# Side-chain swaps in a minibinder against an ASCH domain protein

A tryptophan on a target helix is the landmark of this site on the ASCH domain-containing protein from Methanococcoides sp. Leucines and a mixture of acidic and basic residues lie around it, on helices and loops.

Target sequence: MRLLKVNQPWASMIAHGDKEIEVRSRNTNIREKIAIYATKTPPSSKDMEYVRNFFERDLQKKVPDYLMNLPTGRILATATLRKSVPFTPKMWKEERLWHMAPEVFFEEGHTFGWYLEDVVKLDSPRVCNLKKGTVVWDRTELQL

Starting minibinder, 64 residues: MAEYSLELAKALYREYVEYLTLAEIVRIIRRLRARGFTDEEAYVYFVRVFDRYGAEGLREEFLQ

This is the structural model for those sequences.
Amino acid sequence: MRLLKVNQPWASMIAHGDKEIEVRSRNTNIREKIAIYATKTPPSSKDMEYVRNFFERDLQKKVPDYLMNLPTGRILATATLRKSVPFTPKMWKEERLWHMAPEVFFEEGHTFGWYLEDVVKLDSPRVCNLKKGTVVWDRTELQL
Amino acid sequence: MAEYSLELAKALYREYVEYLTLAEIVRIIRRLRARGFTDEEAYVYFVRVFDRYGAEGLREEFLQ
């Protein structure tokens, strides 16, 4: 199974169904069930502040408990990558509640939405050893 | 306090993002739900007030 590397908190947001569009700088032709892998990179304080404020201030909801303990170096979920769409400024604004991403992630002509469906969160995150030097994609032999 | 449906917020935000901020739309929804509106009733009421009185009508009624 192909494995998509996603930094926290975005990986857990996908796994919990809060984020349905992954934001990338490139198109992909991959259309299949993939594993969502949370990288070993600790979540940045800027990203955490943005996400907390987005829930509390914009959505006026309690910050989800899962944001208090973000797994790293683990497969969190499986999802189906349905399409890759180049974002216009209009689409970026309209899809905010699906991509959940801060404005700094958007650059016209260089931003794509990777649409994820059928997300299945694993009961327990699974440690996965990845090949050194891969950035976006890898593969796993784990039964998921 | 009555919780609001994120699906309702998604539908209204996508349509009205040029007129109201996300926080304004969410506040209006929450106040409609607190009045006992279902999601469907809240959607219809929101659209009717906007069509008749615009964003200012929604602000005056729900946001002061």

All structures and binding outcomes here are computational estimates, and none has been measured. Each trial makes one swap in the reference, meaning the best design so far, and is compared with it.

## Trial 1: K10Y

Lys10, on the binder's first helix, forms a salt bridge with target Glu20 and lies against Leu97 and Trp98. With tyrosine there, the design scores far below the reference. The variant cannot be placed reliably on the target, so its contacts are unknown. Losing the positive charge and forcing a ring into a slender side chain's space may both contribute.

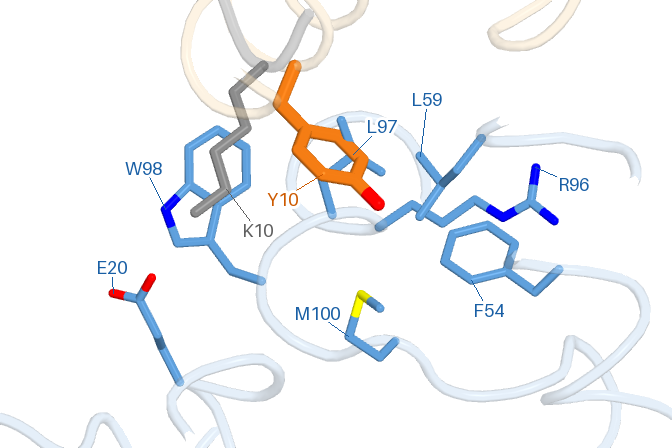
K10Y laid onto the earlier pose near target Glu20, Leu97 and Trp98, with the old side chain gray, the new one orange and target residues blue. In every panel, a dashed line is a polar contact in that particular model; only those that persist from model to model count as bonds in the text.

## Trial 2: Y4F

Binder Tyr4, in the N-terminal loop, hydrogen-bonds to the backbone of target Leu59 and rests against Lys61. Phenylalanine, which lacks only the hydroxyl, is predicted to be very harmful.

Phe4 still meets Lys61 and bonds to it through its own backbone, but the Leu59 bond is gone. Elsewhere, binder Leu6 gains contact with target Leu59, and binder Tyr13 and Val17 with Lys93, while binder Arg30 loses its hydrogen bond to Gln60. The missing hydroxyl is the likeliest cause, though these shifts complicate the reading.

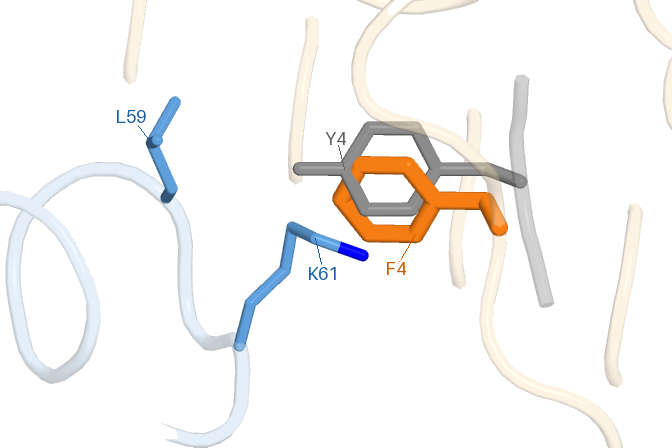
Y4F beside target Leu59 and Lys61.

## Trial 3: Y4G

Glycine removes the whole Tyr4 side chain that meets target Leu59 and Lys61. The variant is expected to be a much weaker binder. No dependable complex emerges, perhaps because the loop loses its anchor and becomes more flexible. The starting design remains the reference.

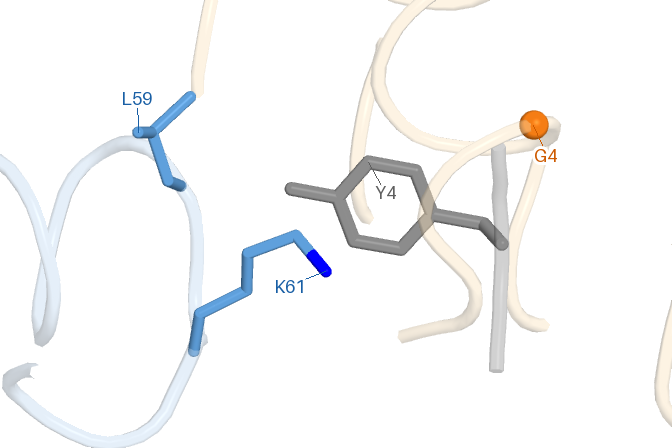
Y4G laid onto the earlier pose, with target Leu59 and Lys61.

## Trial 4: V17Q

Val17, in the loop after the binder's first helix, only grazes target Lys93. The glutamine variant scores above the reference and replaces it.

Gln17 lies against target Glu94 and hydrogen-bonds to its backbone, suggesting that a longer, polar side chain reaches a partner unavailable to valine. Other contacts shift too. Binder Glu3 bonds to the backbone of target Lys62, binder Leu6 meets Asp18, and binder Glu7 comes close to Glu20. Binder Tyr13 leaves target Arg96, and binder Leu22 leaves Phe54 and Asp58, so the gain may partly reflect a changed fit.

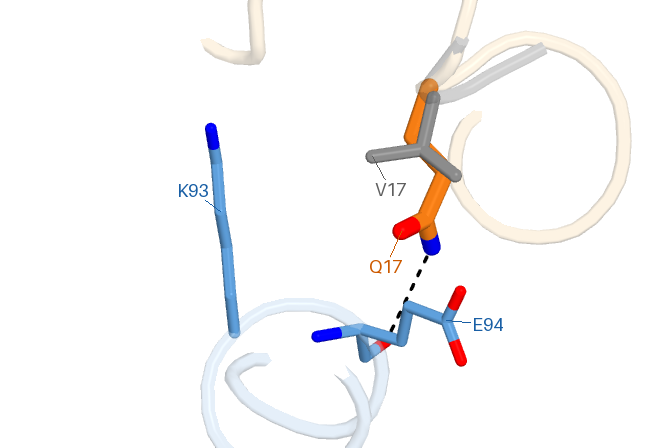
V17Q with target Lys93 and Glu94, the old binder laid onto the new pose.

## Trial 5: E18I

The binder's next loop residue, Glu18, has no lasting contact with the target. Isoleucine leaves the score about level and is not kept. It finds no steady partner either, which probably explains why such different side chains fare alike.

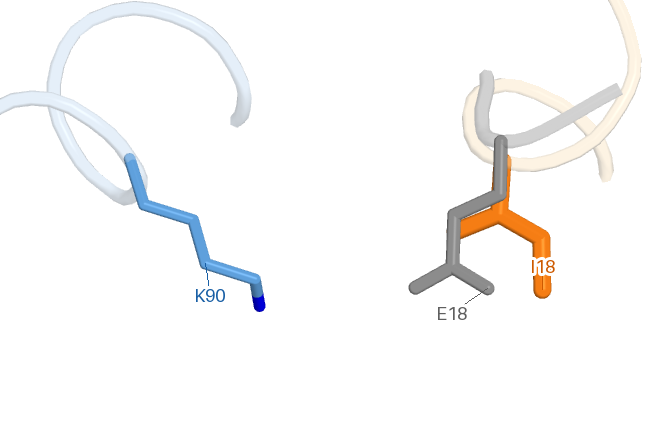
E18I with target Lys90.

## Trial 6: E3A

Binder Glu3, in the N-terminal loop, lies along target Lys61, forms a salt bridge with it and hydrogen-bonds to the Lys62 backbone. Trimming it to alanine is expected to hurt, so Glu3 stays. Ala3 has no stable contact, and binder Tyr13 also loses touch with target Trp98. An acidic side chain appears to suit this lysine-bearing target loop.

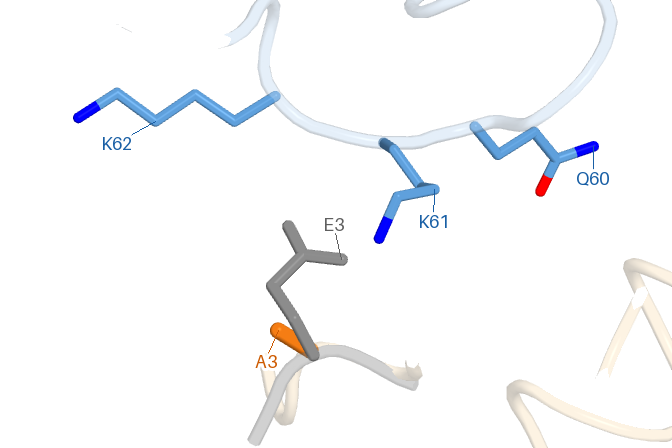
E3A beside target Gln60, Lys61 and Lys62.

## Trial 7: E7A

Glu7, on the binder's first helix, sits near target Glu20, which is also negative. The alanine variant is superior by the score, and E7A joins V17Q in the reference. Ala7 makes no steady contact of its own, so the benefit probably comes from removing repulsion between like charges.

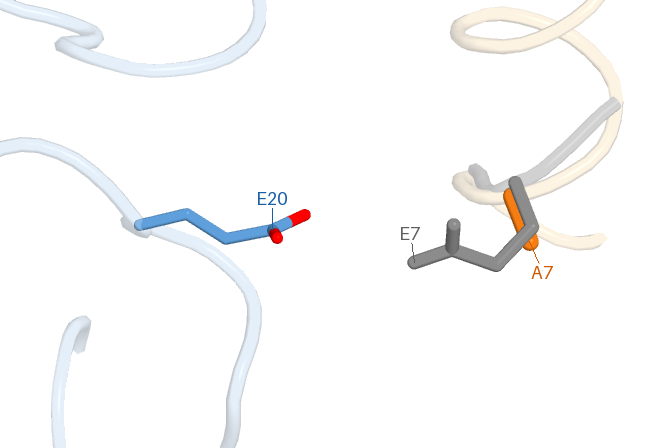
E7A with target Glu20.

## Trial 8: R48A

Arg48, on the binder's third helix, does not consistently touch the target. Alanine is predicted to be harmless but brings no gain, and it is not carried forward. Ala48 is likewise out of contact. Binder Leu6 loses its contact with target Leu59, apparently at little cost.

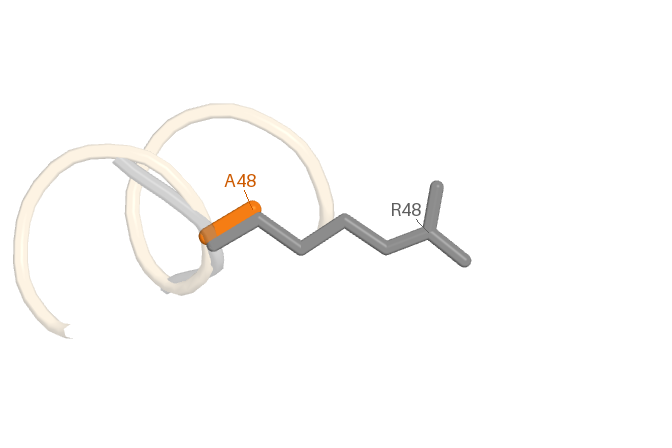
R48A, with no target residue near enough to draw.

## Trial 9: Y4F

In the current reference, binder Tyr4 hydrogen-bonds to the backbone of target Leu59, leans on Lys61 and bonds to that lysine through its own backbone. Phenylalanine in this setting scores below the reference.

The Lys61 contacts survive, and binder Glu3 gains packing against that lysine, but the Leu59 bond again disappears. The penalty is smaller than in trial 2, yet the same loss in two backgrounds points to the hydroxyl.

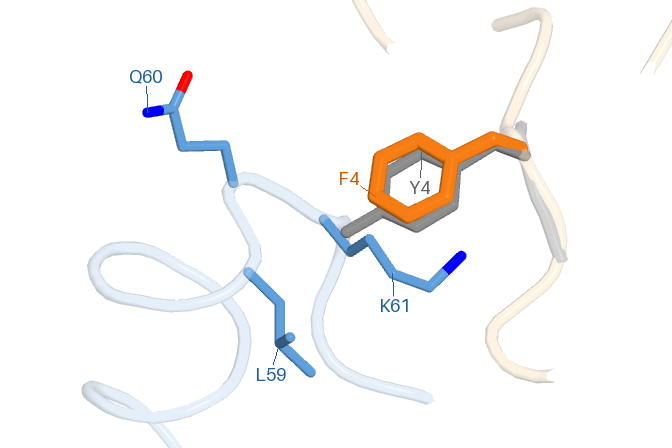
Y4F with target Leu59, Gln60 and Lys61.

## Trial 10: Y4Q

Glutamine puts a flexible amide where binder Tyr4 meets target Leu59 and Lys61. By the score, the result is far inferior, and Tyr4 stays. The variant has no trustworthy bound arrangement. Hydrogen-bonding ability alone seems insufficient, and the ring may be needed both to pack and to position the polar group.

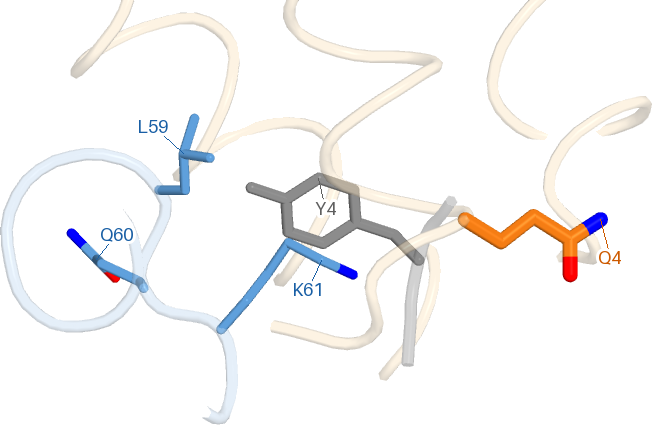
Y4Q laid onto the earlier pose, with target Leu59, Gln60 and Lys61.

## Trial 11: R14S

Arg14, on the binder's first helix, forms a salt bridge with target Glu95 and lies against Trp98. The serine variant is expected to be a weaker binder and is set aside. Ser14 still touches Trp98, which makes the lost charge pairing the likely cost.

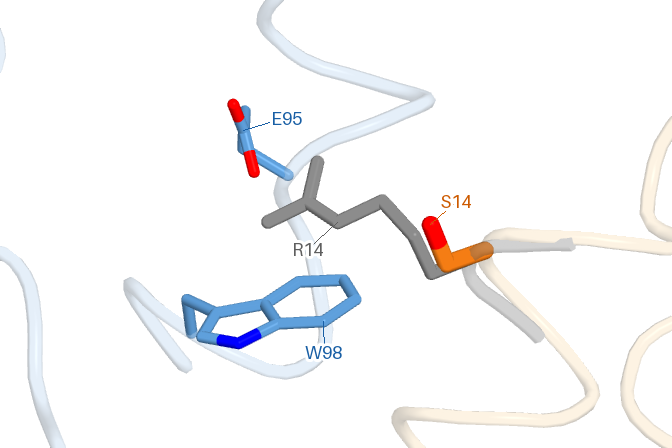
R14S beside target Glu95 and Trp98.

## Trial 12: L6F

Leu6, early in the binder's first helix, nestles against target Asp18, Leu59 and Met100. Phenylalanine scores about the same, and leucine is retained. The ring keeps those partners and also reaches Leu97. There seems to be room for a larger side chain, but the added contact brings no predicted benefit.

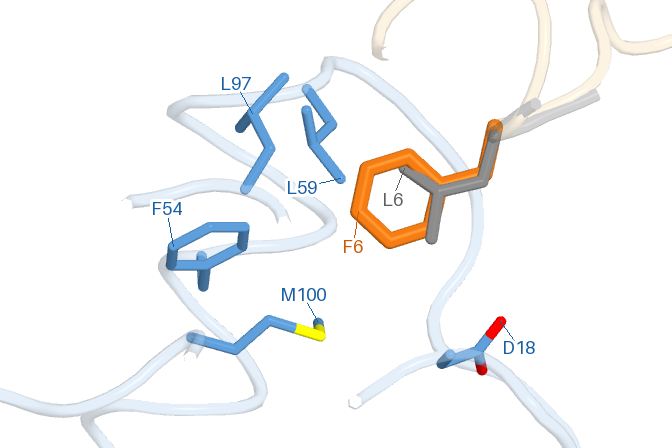
L6F among target Asp18, Phe54, Leu59, Leu97 and Met100.

## Trial 13: R30V

Arg30, on the binder's second helix, rests against target Gln60 and hydrogen-bonds to its side chain and backbone. Valine is predicted to be helpful, and R30V enters the reference.

Val30 keeps the packing against Gln60 without the hydrogen bonds. Binder Glu3 gains packing with target Lys61, while binder Leu6 loses Leu59. These contacts do not clearly explain the gain. Possibly the arginine's bonds repay too little for immobilizing a long side chain and drawing it away from water.

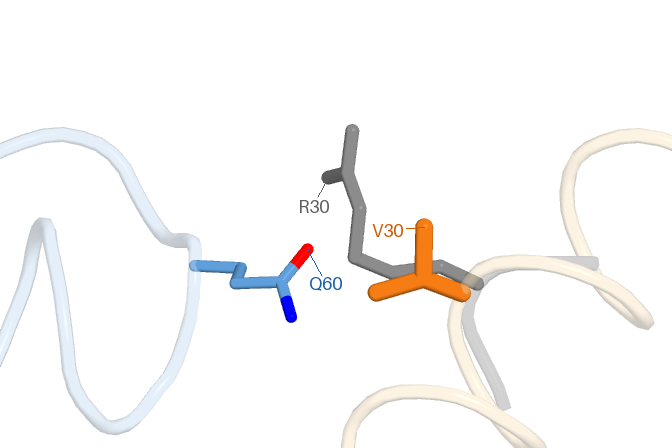
R30V with target Gln60.

## Trial 14: R14S

With Val30 in place, binder Arg14 still pairs with target Glu95 and contacts Trp98. The swap to serine again scores below the reference. As before, the Trp98 contact remains and the salt bridge goes, suggesting that the charge pair matters in both backgrounds.

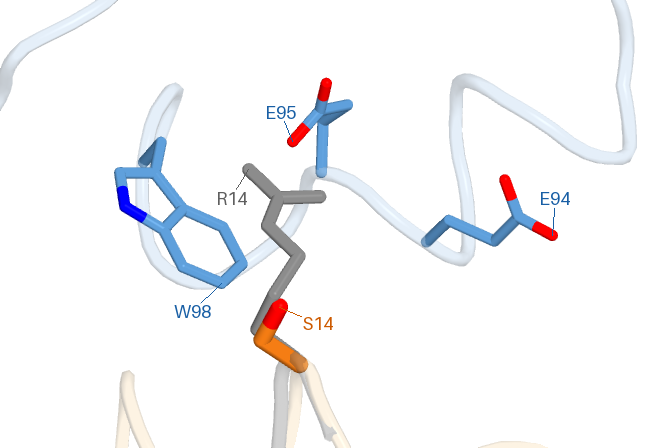
R14S with target Glu94, Glu95 and Trp98.

## Trial 15: R14Y

Tyrosine brings a large aromatic side chain to where binder Arg14 meets target Glu95 and Trp98. This swap is expected to hurt. Tyr14 touches Trp98 but cannot form the salt bridge. Since small and large neutral residues both fall short, charge probably matters more than bulk here.

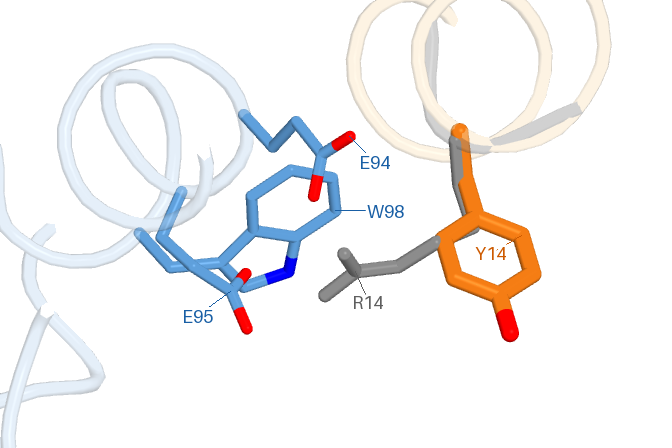
R14Y with target Glu94, Glu95 and Trp98.

## Trial 16: R14P

Proline replaces the same helical arginine, the binder's partner for target Glu95 and Trp98. The design scores far below the reference, which keeps Arg14. Its placement on the target is too uncertain to interpret. Besides removing the charge, proline lacks the backbone NH used in helical hydrogen bonding and may distort the helix, which would explain the larger penalty.

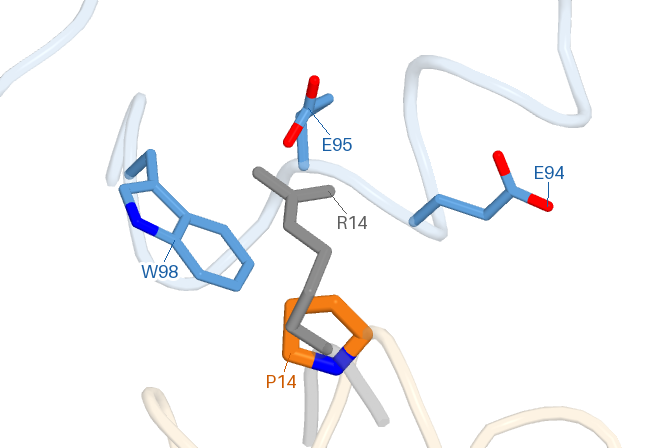
R14P laid onto the earlier pose, with target Glu94, Glu95 and Trp98.

## The design with E7A/V17Q/R30V

The best design overall carries E7A/V17Q/R30V. It scores far above the start, and its interface is predicted with confidence.

Final sequence: MAEYSLALAKALYREYQEYLTLAEIVRIIVRLRARGFTDEEAYVYFVRVFDRYGAEGLREEFLQ

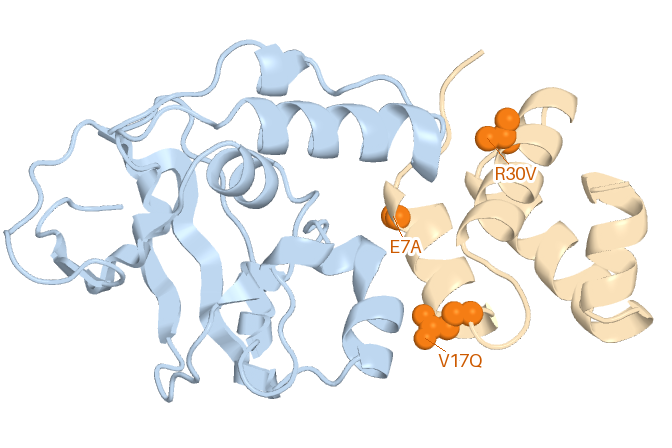
The final complex, with the target pale blue, the binder pale orange and the E7A/V17Q/R30V side chains as orange spheres.

## What this target wants from a binder

The predictions favor long, positive side chains at binder positions 10 and 14. Lys10 pairs with target Glu20 and Arg14 with Glu95, while both lie against Trp98. At the target loop around Lys61, they favor an acidic Glu3 and a Tyr4 whose hydroxyl can reach the neighboring Leu59 backbone.

They also favor glutamine at binder position 17, bonding to the backbone of target Glu94, and a compact valine at 30 against Gln60. Binder Tyr13, Leu22 and Val26 complete the modelled interface, though no swap tests them. Position 6 accepts leucine or phenylalanine, and the swaps at 18 and 48 make little difference.

The predictions argue against an acid at binder position 7 near target Glu20, against losing Tyr4's hydroxyl or ring, against neutral replacements at 3, 10 and 14, and especially against proline at 14 in the first helix.